The target was an Hpt domain-containing protein from Mesonia, possibly a single domain of it: MKIYDLQQVKEMAGGDDDFVVEIVKAFLEELPPDINLMREAVENNNPELAYSVAHKMKPNLQIFGLELLENIKRLESWSKDRVTRKDILEDVSLIEKKVLLACESLKEDFQVI

The starting design was an 89-residue minibinder: MTIEHKARYLYDALVDNRGKDANKVYMDFMKEVRGMNVEEAEEFVDSFIRIVEEEIAKNPELEEYKEYADQIADYGKIRIELMKKTLAQ

Co-folded model of the target and the binder:
């Protein structure tokens, strides 16, 4: 199952496979801790921290093609919108699931490079 | 054009397109960096970061574009680190 799309990264890399690998490695290092912090922020009812983490994660979710833009935007604006914490936890769960699946798929796919 | 002018031009392109063509700006940014040595690339990334911070300080509504600008700068830093590793070998 294809959970990510690297077309944008590959276009940006201009044929530089080492650059693509470094971008993937950065994603694998940065996203799991961000996911943990995101869940912590929402479970502790801390929308300011949720904003900070969502803001940081958003470009990576887009450039890797995870199709989570609306989910991450709701999380990012949770403190300012009338979105309930229950609804935000649903967003957190979907973001967490897709990001962690993408990480596992990327590890598997880039082992042969 | 100077390194700072190049950085200003690309930041303005990102803002003028309201983030709609962020992929094109990413590619143009990386194309510029590929044509630079390490010192020029460091100045370019530093100038871009400084411009982002200064413009947001003047107009906080520009915060909307910060996540894209930060990603561009981060990819620039990754490119620079690769350039440094190649030169060290």
């Amino acid at each position: 199952m294809k959970i990510y799309d690297l077309q944008q990264v590959k276009e940006m890399a201009g044929g530089d496979d080492d650059f693509v690998v470094e971008i993937v490695k950065a994603f694998l290092e940065e996203l799991p801790p961000d996911i943990n912090l995101m869940r912590e922020a929402v479970e502790n009812n801390n929308p300011e921290l949720a904003y900070s983490v969502a803001h940081k994660m958003k470009p990576n979710l887009q450039i890797f093609g995870l199709e989570l833009l609306e989910n991450i935007k709701r999380l990012e604006s949770w403190s300012k919108d009338r979105v309930t914490r229950k609804d935000i936890l649903e967003d957190v769960s979907l973001i967490e699931k897709k990001v962690l699946l993408a990480c596992e798929s990327l590890k598997e796919d880039f082992q042969v490079i | 054009m100077t390194i700072e002018h190049k950085a200003r031009y690309l930041y303005d392109a990102l803002v003028d397109n309201r983030g709609k063509d962020a992929n094109k700006v990413y590619m143009d940014f990386m194309k510029e960096v590929r044509g630079m040595n390490v010192e020029e690339a460091e100045e370019f990334v530093d100038s871009f970061i400084r411009i982002v911070e200064e413009e947001i300080a003047k107009n906080p509504e520009l915060e909307e574009y910060k996540e894209y600008a930060d990603q561009i700068a981060d990819y620039g830093k990754i490119r620079i680190e690769l350039m440094k590793k190649t030169l060290a070998q």

The site was mostly helical. The target's Met12, Phe19, Ile23 and Ile63 formed a hydrophobic surface, bordered by acidic Asp16, Asp18 and Glu22 and by a stretch carrying His55, Lys58, Pro59, Asn60 and Gln62. The binder faced it with helices 2 and 4. All structures and effects described here came from computational prediction, and none was measured.

## Variant 1: position 86

With arginine in place of the binder's Thr86, predicted affinity rose sharply. The threonine, on helix 4, had no consistent partner, whereas arginine formed salt bridges with the target's Asp16 and Asp18. Pairing with this acidic edge probably outweighed the loss of a salt bridge between binder Glu67 and target Lys58. The replacement was carried forward.

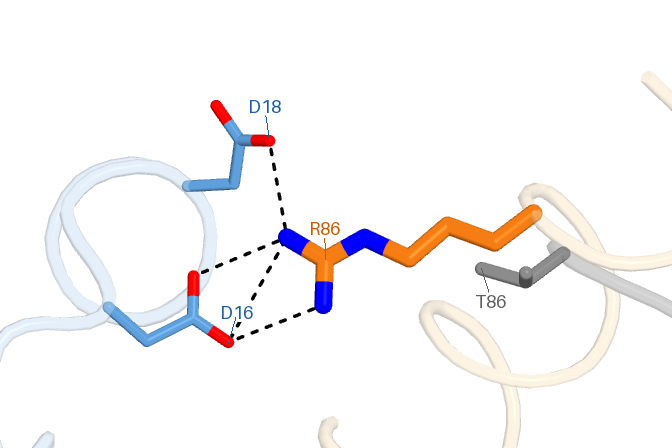
Arginine (new, orange) in place of Thr86 (old, gray), with target Asp16 and Asp18 in blue. The close-ups each come from a single predicted structure, whose polar contacts are dashed; the text counts only contacts that most of the models share.

## Variant 2: positions 34, 79 and 82

Methionine in place of Arg34, leucine in place of Arg79 and isoleucine in place of Leu82 made the modelled interaction much weaker. All three new side chains touched target Phe19 in a shifted pose, but Arg34's hydrogen bond to the target's Met12 backbone and Arg79's salt bridge to its Asp16 were gone. Hydrophobic contact apparently did not compensate, though no single replacement could be blamed. None was kept.

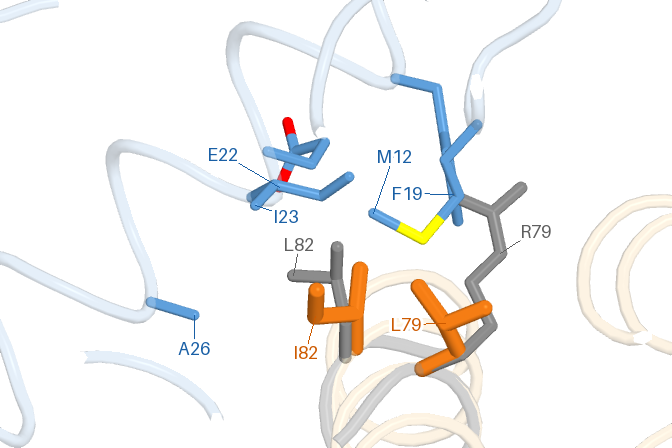
Isoleucine in place of Leu82 and leucine in place of Arg79 near target Met12, Phe19 and Ile23, with the old binder overlaid on the new pose.

## Variant 3: position 26

Glutamine in place of Tyr26, on helix 2, was predicted to be tolerated. Tyrosine had touched the target's Met12 and Ile63, while glutamine reached only Met12, suggesting that the ring was dispensable. The best design so far retained tyrosine.

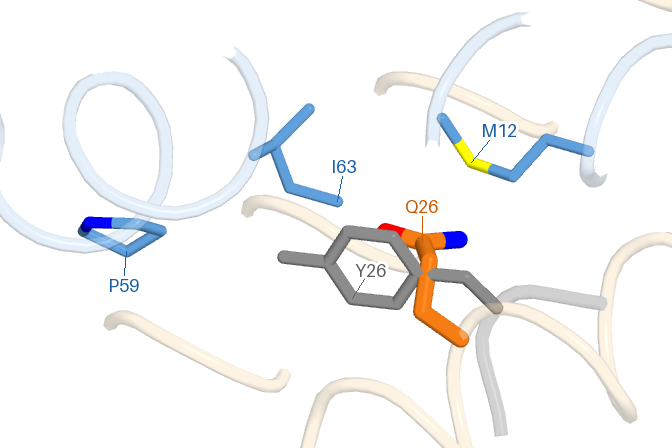
Glutamine in place of Tyr26, with target Met12, Pro59 and Ile63.

## Variant 4: position 82

Tyrosine in place of Leu82 came out behind in the prediction and was dropped. Leucine had rested against the target's Asp18 and Phe19. Tyrosine kept both, reached Glu22 and hydrogen-bonded to Asp16, while contacts elsewhere rearranged. These added contacts did not explain the decline.

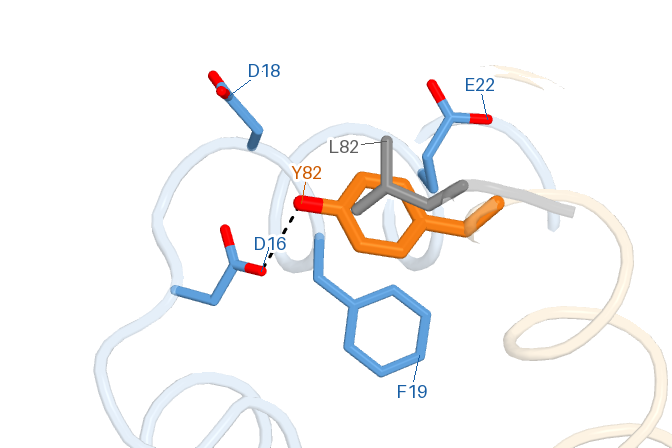
Tyrosine in place of Leu82, with target Asp16, Asp18, Phe19 and Glu22.

## Variant 5: positions 30, 68 and 79

A variant with glutamate in place of Met30, phenylalanine in place of Tyr68 and tyrosine in place of Arg79 was far less likely to bind, by the model. It had no reliable pose and was set aside. Possible causes included a charge beside the target's Met12 and Phe19, and loss of the polar links to its Gln62 and Asp16.

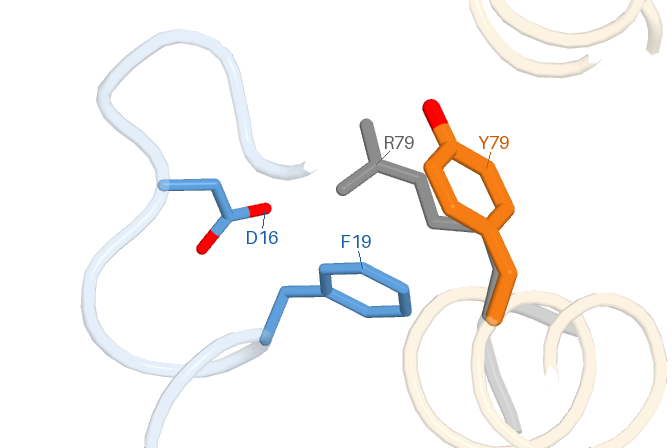
Tyrosine in place of Arg79, overlaid on the earlier pose beside target Asp16 and Phe19.

## Variant 6: position 86

With valine in place of Arg86, predicted affinity fell steeply. The binder could not be placed with confidence, but a short, neutral side chain cannot form salt bridges with the target's Asp16 and Asp18, which was the likely cost. Arginine stayed.

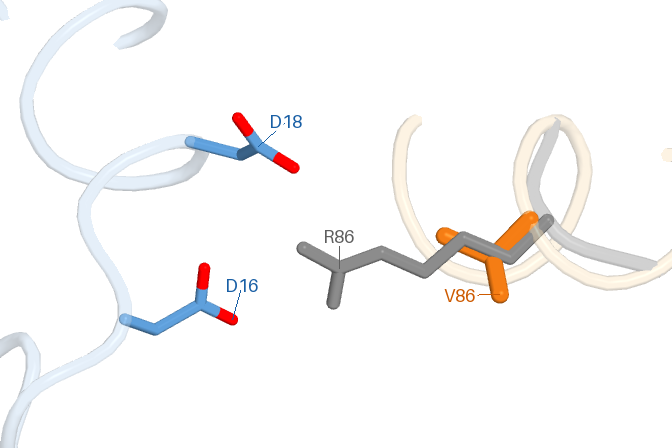
Valine in place of Arg86, overlaid on the earlier pose beside target Asp16 and Asp18.

## Variant 7: position 68

Leucine in place of Tyr68, on helix 4, was predicted to be severely damaging and was not kept. Tyrosine had lain against the target's Lys58, Pro59 and Gln62, hydrogen-bonding to the last. The new pose was uncertain, but leucine presumably lacked the broad ring and hydroxyl that suited this partly polar patch.

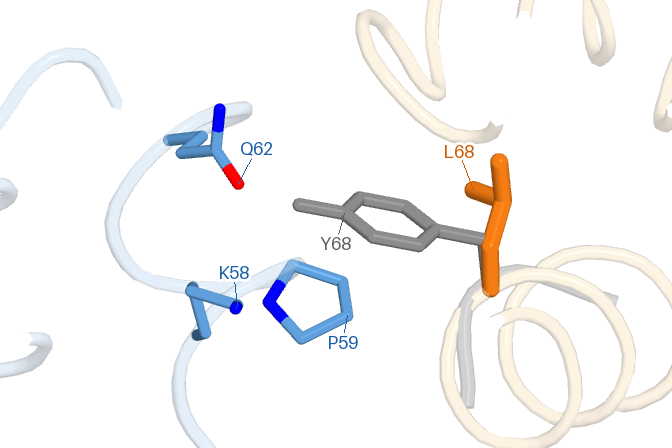
Leucine in place of Tyr68, overlaid on the earlier pose beside target Lys58, Pro59 and Gln62.

## Variant 8: position 27

Tyrosine in place of Met27 greatly weakened the modelled interaction. Methionine had contacted the target's Glu11 and Met12 from helix 2. A rigid ring may have been too bulky there, although no dependable pose was available to check. Methionine remained.

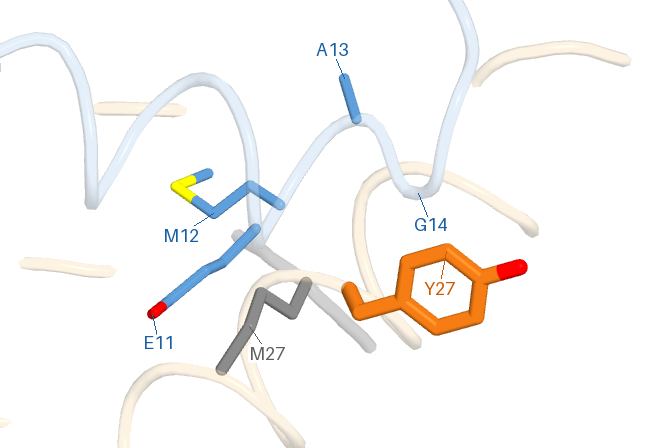
Tyrosine in place of Met27, with target Glu11, Met12, Ala13 and Gly14.

## Variant 9: positions 23, 64 and 82

Glutamine in place of Asn23, aspartate in place of Glu64 and lysine in place of Leu82 came out far behind in the prediction and were discarded. Asn23 had hydrogen-bonded to target Gln8, and Glu64 had only grazed target His55. Lysine may have suited target Phe19 poorly, but the pose was unresolved and the effects inseparable.

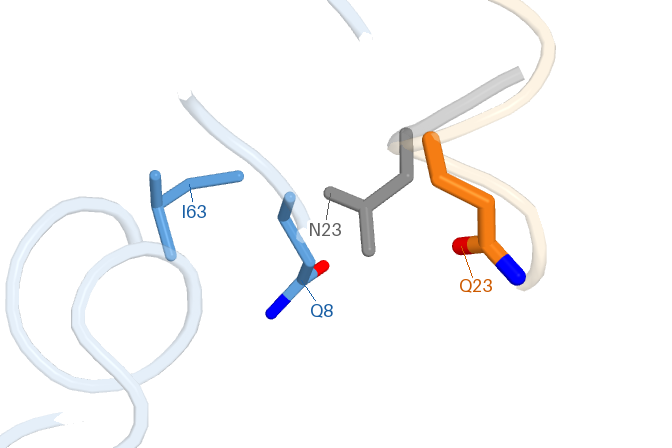
Glutamine in place of Asn23, overlaid on the earlier pose beside target Gln8 and Ile63.

## Variant 10: positions 23, 68 and 82

With phenylalanine in place of Asn23, isoleucine in place of Tyr68 and lysine in place of Leu82, predicted affinity fell far below that of the best design so far. No trustworthy pose emerged, and nothing was kept. Given variant 7, losing Tyr68's contacts around target Gln62 might alone have sufficed.

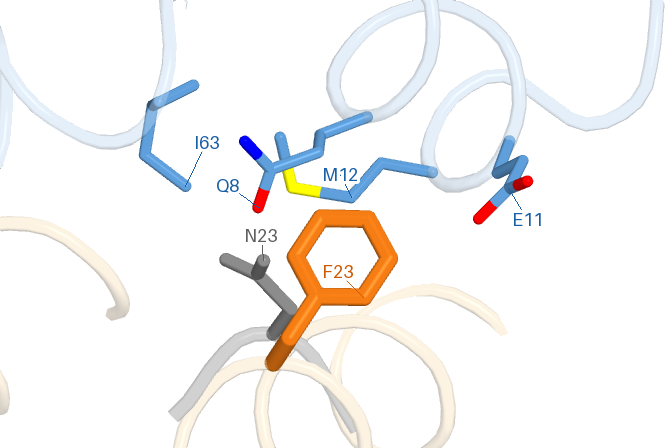
Phenylalanine in place of Asn23, overlaid on the earlier pose beside target Gln8, Glu11, Met12 and Ile63.

## Variant 11: position 86

Methionine in place of Arg86 left the design much less likely to bind, by the model, and its placement uncertain. Methionine is long and flexible but uncharged, so the target's Asp16 and Asp18 seemed to call for positive charge and not merely reach. Arginine was retained.

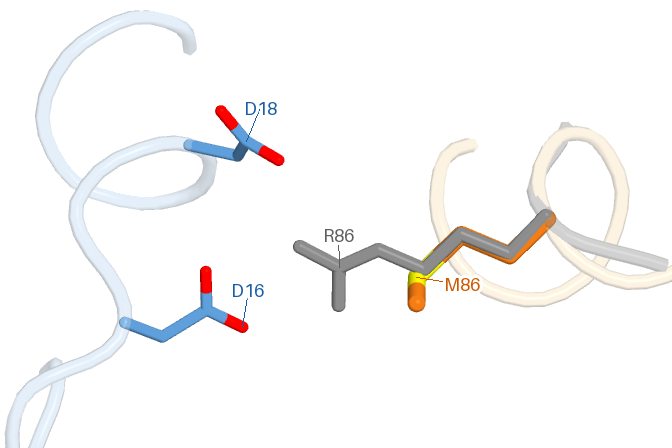
Methionine in place of Arg86, overlaid on the earlier pose beside target Asp16 and Asp18.

## Variant 12: position 67

Proline in place of Glu67 strengthened the modelled interaction and was carried forward. Glutamate had touched the target's His55 and Lys56. Proline sat against His55 and Pro59, and binder Glu63 gained a backbone hydrogen bond to that histidine. Proline is often accommodated near the start of a helix, and here it may have steadied helix 4 against the target.

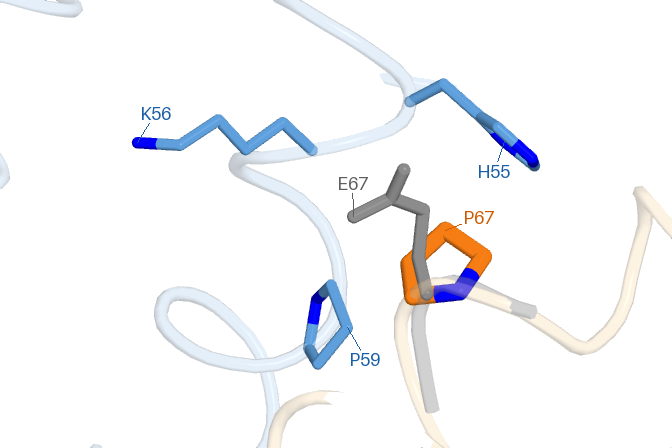
Proline in place of Glu67, with target His55, Lys56 and Pro59.

## Variant 13: positions 23, 26 and 27

Tyrosine in place of Asn23, with alanine in place of both Tyr26 and Met27, was predicted to be advantageous. Asparagine had touched only target Gln8, while tyrosine also covered Glu11 and Ile63, and both alanines still met Met12. Binder Gln71 and Tyr75 gained hydrogen bonds to the target's Pro59 backbone and Asn60 respectively, while Arg34 lost its bond to the Met12 backbone. The small residues may have made room for the ring, though none was tested alone. All three entered the best design so far.

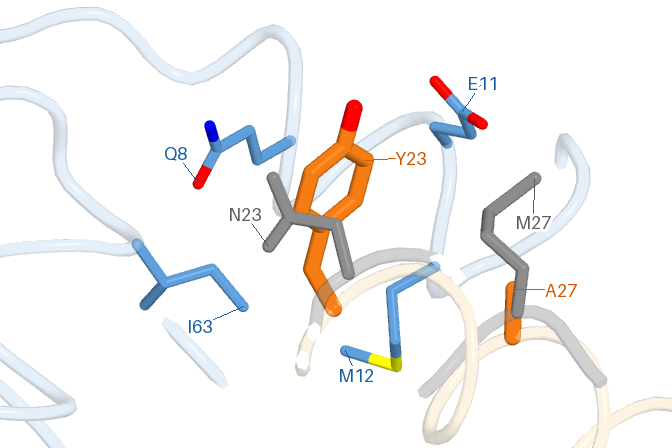
Tyrosine in place of Asn23 and alanine in place of Met27, with target Gln8, Glu11, Met12 and Ile63.

## Variant 14: position 23

With proline in place of Tyr23, predicted affinity fell. Proline touched the target's Gln8 and Gln62 but gave up Glu11 and Ile63, and binder Tyr75 lost its hydrogen bond to target Asn60. The smaller ring probably covered too little surface, and tyrosine stayed.

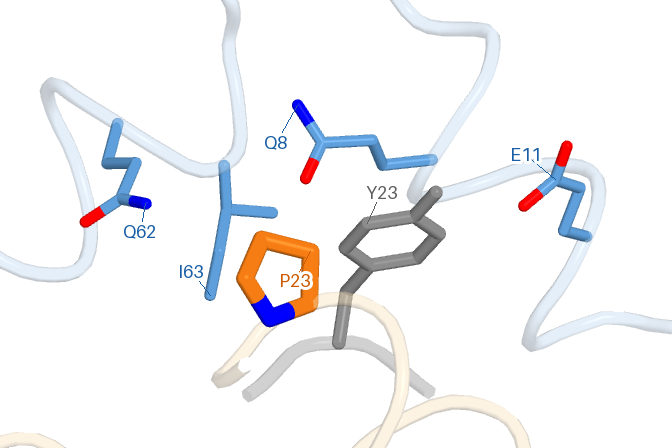
Proline in place of Tyr23, with target Gln8, Glu11, Gln62 and Ile63.

## Variant 15: positions 23, 25 and 79

Methionine in place of Tyr23, isoleucine in place of Val25 and glutamine in place of Arg79 came out behind in the prediction and were not adopted. Methionine missed target Glu11, and glutamine kept target Phe19 but lost the salt bridge to Asp16. Either loss could have mattered, while position 25 made no lasting contact before or after.

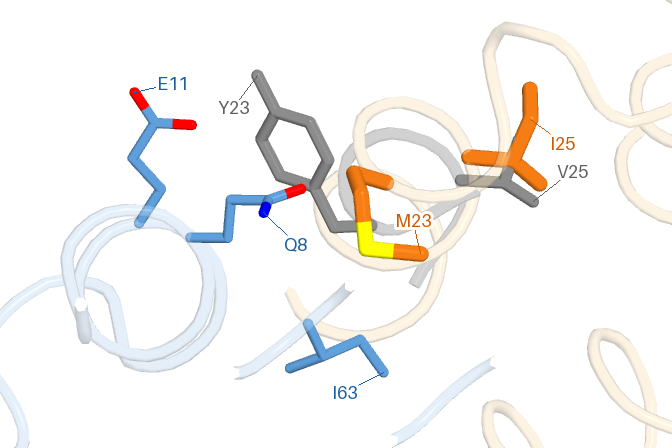
Methionine in place of Tyr23 and isoleucine in place of Val25, with target Gln8, Glu11 and Ile63.

## Variant 16: positions 16, 26 and 79

Glutamate in place of the binder's own Asp16, glutamine in place of Ala26 and tyrosine in place of Arg79 made the modelled interaction far weaker and were rejected. In a different pose, Gln26 traded contact with target Met12 for a hydrogen bond to Gln8, and Tyr79 touched Met12. Binder position 16 stayed without a steady partner. Losing Arg79's hold on the target's Asp16 and Phe19 plausibly contributed.

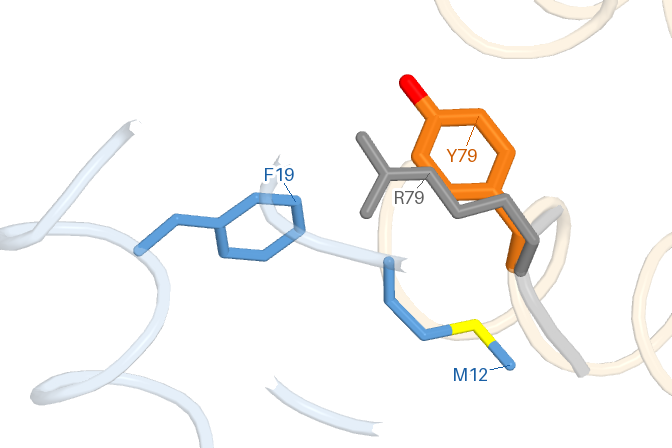
Tyrosine in place of Arg79 near target Met12 and Phe19, with the old binder overlaid on the new pose.

## The best design and its interface

Variant 13 was the best overall, far ahead of the start in the prediction: MTIEHKARYLYDALVDNRGKDAYKVAADFMKEVRGMNVEEAEEFVDSFIRIVEEEIAKNPELEEYKPYADQIADYGKIRIELMKKRLAQ

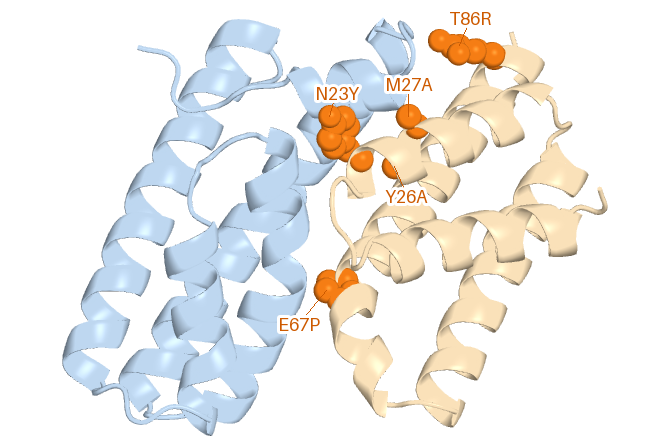
The final complex, with the target pale blue, the binder pale orange and side chains that differ from the start as orange spheres.

The predictions favored positive charge facing the target's acidic edge, most clearly binder Arg86 against Asp16 and Asp18. Binder Arg79 also paired with Asp16, and every variant lacking it fell behind, although it was never replaced alone. Binder Met30, Tyr75, Ile78 and Leu82 supplied hydrophobic cover for the target's Met12, Phe19 and Ile23. Along the target's His55 to Gln62, the favored arrangement was a compact proline at binder position 67 and a tyrosine at 68, with hydrogen bonds from Gln71 and Tyr75. On helix 2, it was an aromatic Tyr23 beside small residues at 26 and 27.

By the same predictions, the choices to avoid were uncharged residues at 86, aliphatic ones at 68, proline at 23, and a bulky tyrosine at 27 or 82.